Tuning a minibinder against a truncated hemoglobin

The target, a group 1 truncated hemoglobin from Pseudorhodoplanes: MRRSLYDSIGGFGTISKIVLSFYGKVLESEDAAPYFADVDMQQLIDHQTKFICSLLGGPASFTDDQIRLAHRSINVTDDAFNHIAALFVEALNDAKLPAADIDAIAKAFEAKRPLIVPR

The starting binder, 69 residues long: MPKVEPGMSKAERARTLREQLEEIQRRIDEAEAMGDEAFKALFDKSPSTPESYAKAGGTALWKAIQDAQ

Predicted structure:
């Protein structure tokens, strides 16, 4: 039986912990902290976990249009996308996932670049 | 849950936010130990929309990273 990547790495539990690790890395920068001052971190982790779950074949889903709409007004740059992708890979490595799984997850995230970075 | 207060320095805010992440981690670990229903209740309240994602801080991540460039 072939399982989704979501199922094979441990589903919501694993993914939520990866997302927490990721934001821990973001917040190592003191300059980042002011941007989160009014953010409900529990809700942020919830939304980001659902996004990654959906990305990997899990139950929550985002259409391509929803991804575009969520980022439409931000004007995300390729440099910012690259930086986030690198921190995400660091979080995946910290979770000690097999290299093949990390590779597949990173490629799934990279596939969303055309939806997040405006052309 | 420790709170970010007005007047905190950047360093104090960063530390407080990281403490919030640690508390969230503890809550996830407790929910997993109690079983699937407790764990799902922690996360599965409503579907995400572009508006709720932006309000929950999705925009903040990208702005923080881009302003550091």
């Amino acid at each position: 039986m072939r399982r989704s990547l979501y199922d094979s790495i441990g589903g919501f539990g694993t993914i939520s912990k990866i997302v927490l690790s990721f934001y821990g890395k973001v917040l190592e920068s003191e300059d980042a902290a002011p941007y989160f001052a009014d953010v409900d971190m529990q809700q942020l982790i919830d939304h980001q976990t659902k996004f990654i779950c959906s990305l990997l074949g899990g139950p929550a889903s985002f259409t391509d249009d929803q991804i575009r709409l969520a980022h439409r007004s931000i004007n995300v740059t390729d440099d910012a996308f690259n930086h986030i992708a690198a921190l995400f890979v660091e979080a995946l490595n910290d979770a000690k996932l097999p290299a093949a799984d990390i590779d597949a997850i990173a490629k799934a995230f990279e596939a969303k670049r055309p939806l997040i970075v405006p052309r | 849950m420790p709170k970010v207060e007005p007047g905190m320095s950047k360093a104090e805010r960063a530390r407080t936010l990281r403490e919030q992440l640690e508390e969230i981690q503890r809550r996830i670990d407790e929910a997993e130990a109690m079983g699937d229903e407790a764990f799902k209740a922690l996360f599965d309240k409503s579907p995400s929309t572009p508006e709720s994602y932006a309000k929950a801080g999705g925009t903040a991540l990208w702005k923080a990273i881009q302003d550091a460039q």

The site is broad and mostly helical. The binder's first helix lies against target L20, L27 and M41, its second meets target F12, its third reaches target H47 and A70, and its fourth sits among target Y35, H71 and I84.

Every structure and outcome here is computed, not measured. Mutations carry forward only when a mutant is predicted to beat the best design so far.

Does L21M with G57D give the target a stronger partner than the starting binder? No, a weaker one is predicted. In the first helix, binder L21 packs against target L20, Y23, L27, M41 and I45, and methionine loses L27. The loop aspartate brings a charge up against target Q48. Either could be costly.

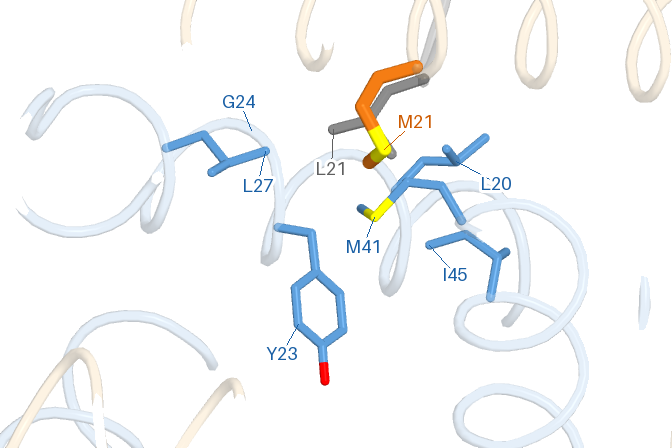
L21M beside target L20, Y23, L27, M41 and I45, with the old side chain gray, the new one orange and target residues blue. In every panel, a dashed line is a polar contact in that particular model; only those that persist from model to model count as bonds in the text.

Does a mutant with L21E, D44L, P50E and I65V bind better or worse? Far worse, by prediction, and it has no reliable placement on the target. One plausible cause is putting charges where binder L21 fills a greasy patch and third-helix P50 meets target L69 and A70.

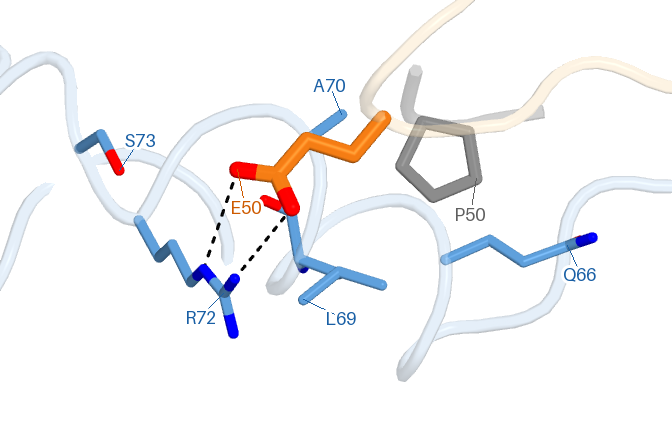
P50E with target Q66, L69 and A70.

What is the effect of A11V, E32D, A60D and A64P? Neutral, in the model. On the first helix, valine still touches target E30 and aspartate keeps the salt bridge to target K17. On the fourth, proline stays against target A32 and Y35, while D60 largely gives up alanine's contact with target Y35 and F36.

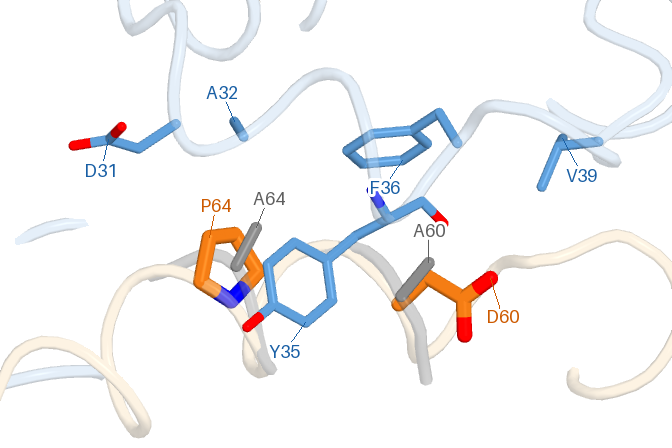
A64P and A60D with target A32, Y35 and F36.

Does binding drop with Q25D and W62F? No, it is predicted to hold steady. Binder D25 pairs with target K17 as binder E32 lets go. In the fourth helix, phenylalanine loses tryptophan's hydrogen bond to target H71 and its reach to A80 and F81, but still meets target I74, V76, I84 and I116. A smaller ring may suffice in this hydrophobic pocket.

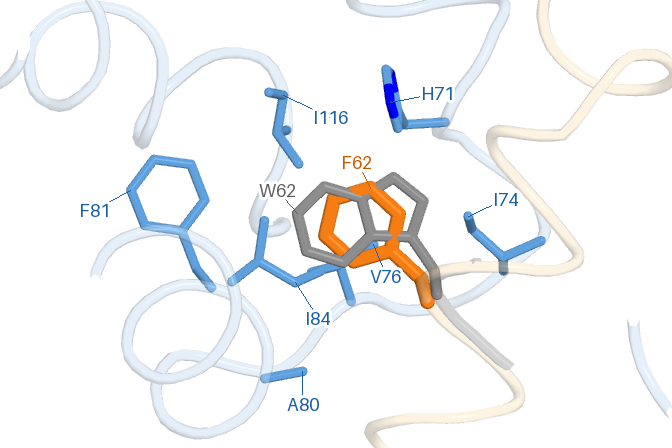
W62F among target H71, I74, V76, I84 and I116.

Do Q25E, R27K, F43L and L61M make a stronger partner? No, an equivalent one is expected. The first-helix swaps change little. Second-helix L43 keeps target F12 but loses S16, I45 and D46, while fourth-helix M61 keeps target F22, Y23 and I84 and loses V26. Both remain hydrophobic, which may cushion the losses.

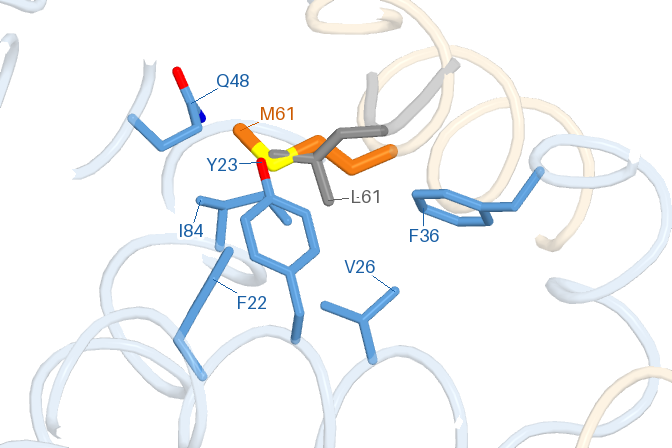
L61M with target F22, Y23, V26 and I84.

Is binding better or worse with I24Q, F39M, I65M and Q66M? Neither, it is modelled as about the same. Binder Q24 trades target L20 for I45, M39 stays on target F12, and M65 keeps isoleucine's partners, target A80, H83 and I84. Next door, M66 exchanges a hydrogen bond to the backbone of target T77 for wider packing along that loop.

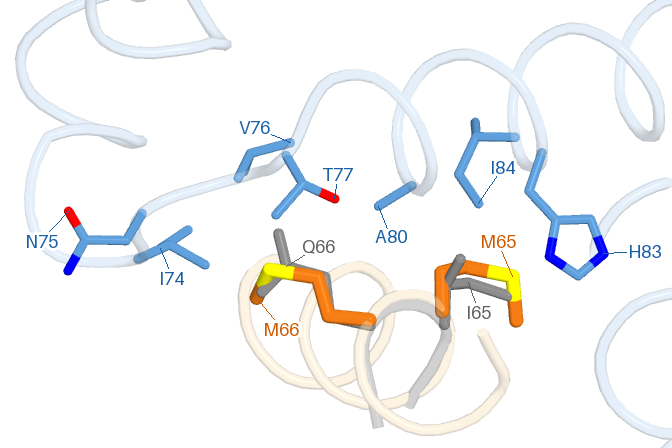
Q66M and I65M with target I74, T77, A80, H83 and I84.

What do A11L and I24Y do to binding? The predicted effect is negative. In the first helix, leucine only grazes target E30, which alanine packed against, and tyrosine trades target M41 for I45. The ring may be too bulky for a spot that accepts isoleucine or glutamine.

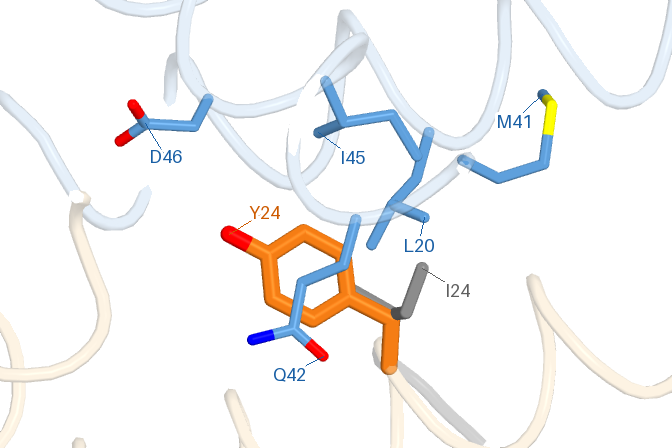
I24Y with target L20, M41, Q42 and I45.

Do Q25A and D44K lower binding? No, the prediction stays level. Alanine gives up most of glutamine's contact with target L20. Second-helix position 44 only brushes target K50 with either charge, which may be why the reversal is tolerated.

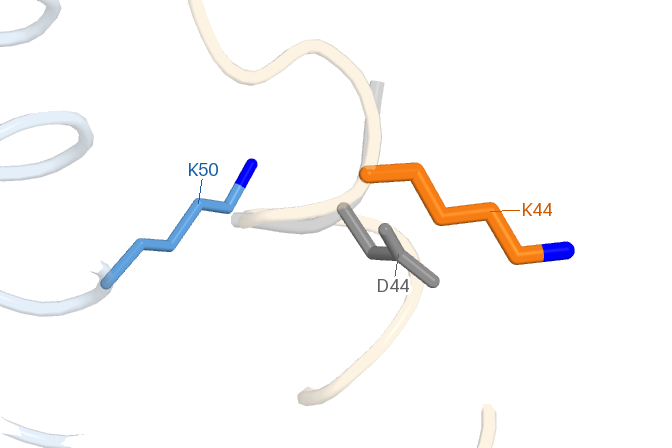
D44K near target K50.

Would F39L with S52G give the target a stronger partner? No, a comparable one, as computed. Leucine loses target G13 but still offers target F12 a hydrophobic surface. Position 52, in the third helix, hardly reaches target H47 before or after.

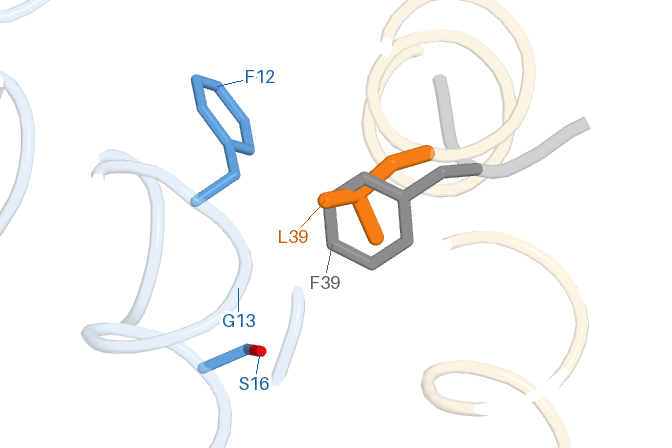
F39L with target F12, G13 and S16.

Does the S46D and A56L mutant bind better or worse? Neither, according to the prediction. The loop aspartate loses serine's backbone hydrogen bond to target K50. Third-helix leucine meets the same target Q43 and H47 as alanine, so its extra bulk finds no new partner.

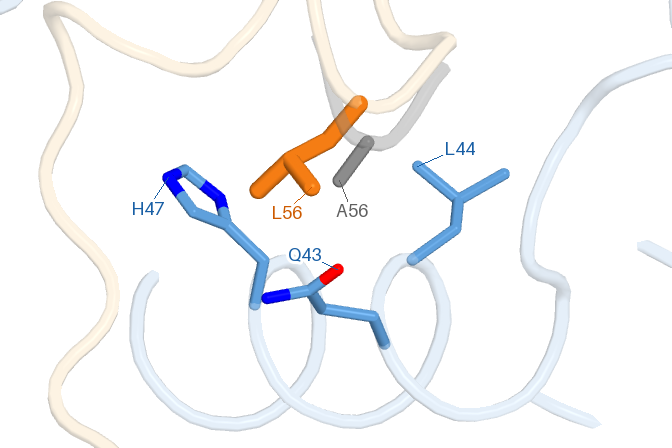
A56L with target Q43, L44 and H47.

What is the effect of L17F and L21Y? Negative, in the prediction. Phenylalanine loses target A33, and tyrosine loses target Y23, L27 and I45 while picking up G24. Binder A11, A14 and R18 shed contacts too, suggesting that the rings keep the first helix from seating as the leucines allow.

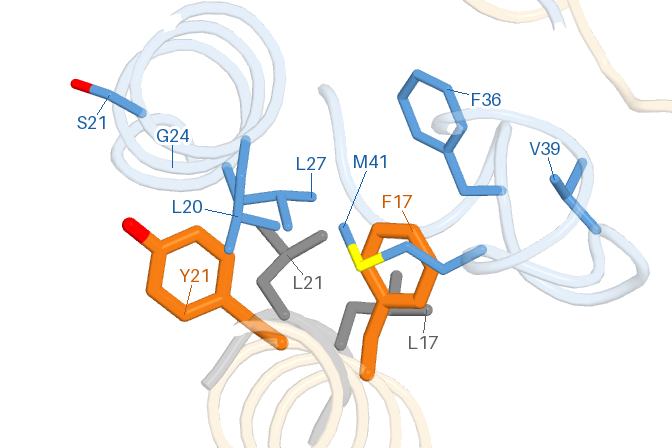
L21Y and L17F with target L20, G24, L27, F36 and M41.

Does binding drop with A11I, I24G, P50F and I65W? Yes, it is predicted to drop sharply, and no dependable pose emerges. Glycine removes a side chain that met target L20, M41 and Q42, while large rings replace compact residues facing target A70 and A80. Lost packing and crowding are both plausible.

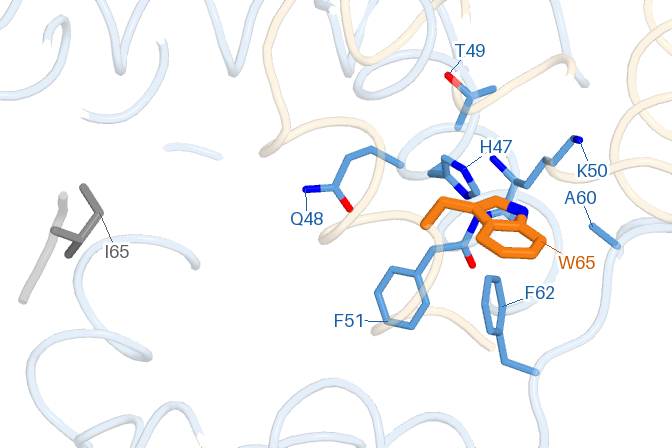
I65W, with the mutant laid onto the earlier design's pose, near target H47, Q48, F51 and F62.

Do S46E and A64M make a stronger partner? No, the model finds an equivalent one. Glutamate keeps the loop's hydrogen bond to target K50, which uses the backbone. Methionine adds target V26 to alanine's A32 and Y35, without apparent benefit.

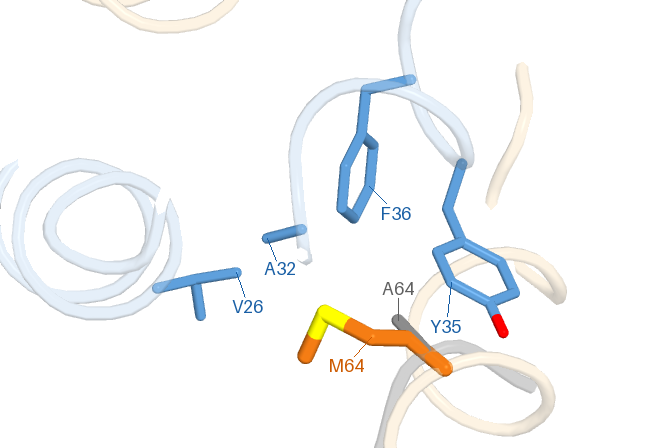
A64M with target V26, A32 and Y35.

Is binding better or worse with Q25R and F39L? Better, by prediction, and this becomes the best design so far. Arginine keeps glutamine's contact with target L20 and also lies along target K17, despite their like charges. Leucine again holds target F12 and loses G13. F39L was in a neutral mutant earlier, which hints at the arginine, but the contacts don't clearly explain the gain.

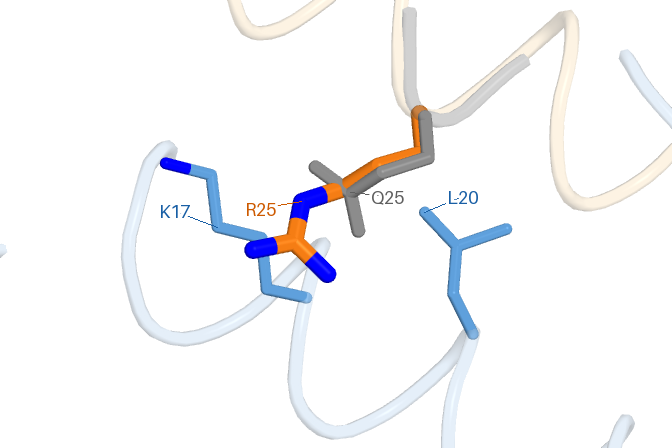
Q25R with target K17 and L20.

What is the effect of adding I28G and L39A? Strongly negative, as modelled. First-helix I28 only skimmed target S16, K17 and L20, and L39 rested on target F12; neither replacement keeps steady contact. Alanine is probably too short for a job that phenylalanine, methionine and leucine all manage, and glycine may also loosen its helix.

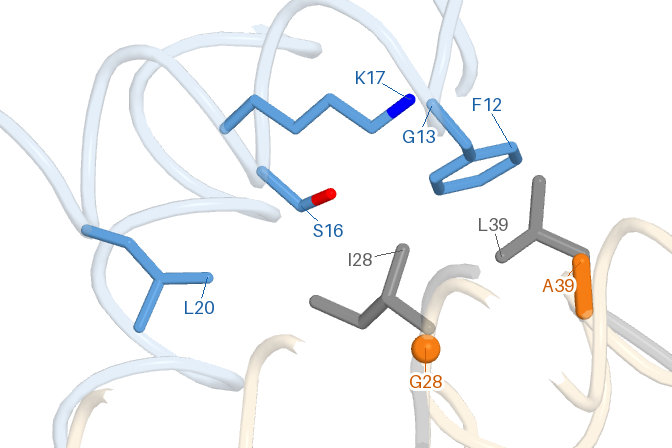
L39A and I28G with target F12, S16, K17 and L20.

Does binding drop with R13I, D36P, A54I and A56S? No, it is predicted to climb, and all four carry forward. In the first helix, isoleucine packs against target A33, P34 and A37, a small nonpolar patch that arginine scarcely reached. Serine keeps target Q43 and trades H47 for L44. Binder P36 and I54, in the second and third helices, make no steady target contact. The new packing is a plausible explanation, but no mutation is tested alone.

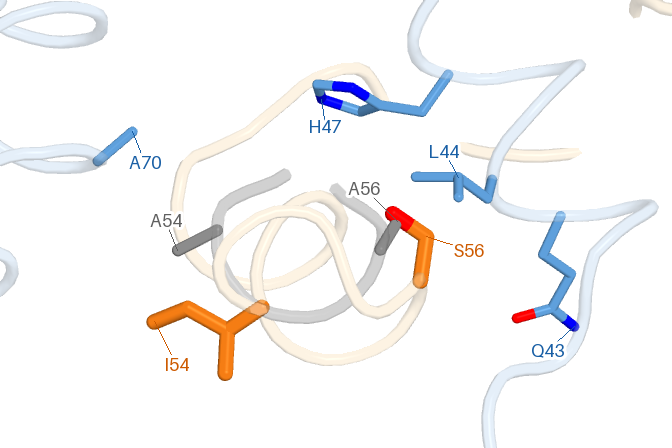
A56S and A54I with target Q43, L44, H47 and A70.

Do A11L, F43M, A64G and Q69R give the target a stronger partner? No, a weaker one is expected. Leucine gains contact with target E30, but methionine meets only target F12, where phenylalanine had S16, D46, T49 and a backbone hydrogen bond to K50. Glycine nearly loses target A32 and Y35, and the terminal arginine leaves target D79. These losses may add up.

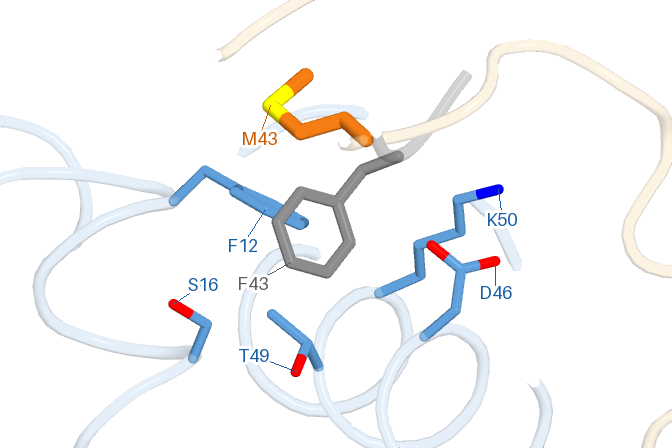
F43M with target F12, S16, D46, T49 and K50.

The best design overall carries R13I, Q25R, D36P, F39L, A54I and A56S, and is predicted to bind far better than the start: MPKVEPGMSKAEIARTLREQLEEIRRRIDEAEAMGPEALKALFDKSPSTPESYIKSGGTALWKAIQDAQ

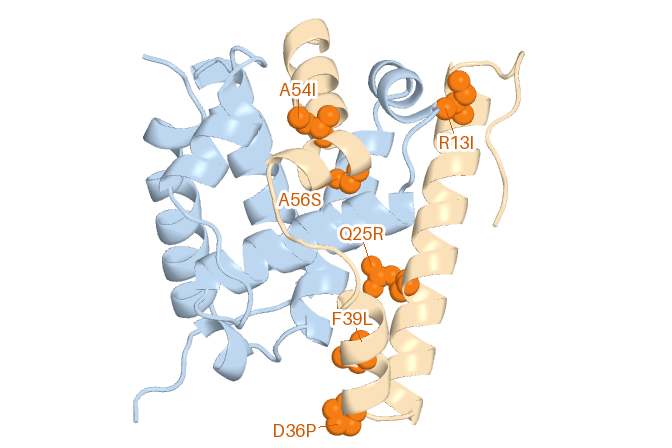
The final complex, with the target pale blue, the binder pale orange and side chains that differ from the start as orange spheres.

So what does this target want? The predictions favor medium-sized aliphatic side chains along the binder's first helix: I13 on target A33, P34 and A37, with L17, L21 and I24 covering target L20, L27, M41 and I45. They favor a substantial hydrophobe at binder 39 for target F12. In the fourth helix, binder L61, W62 and I65 surround target I84, with methionine tolerated at 61 and 65 and phenylalanine at 62. Around these, the final model pairs binder K10 with target D31, and binder D29 and E32 with target K17, beside binder R25.

Since mutations always come in groups, the cautions are inferences. The predictions argue against rings at binder 17, 21 and 24, replacing L21 or P50, and trimming side chains to glycine at 24, 28 and 64 or to alanine at 39.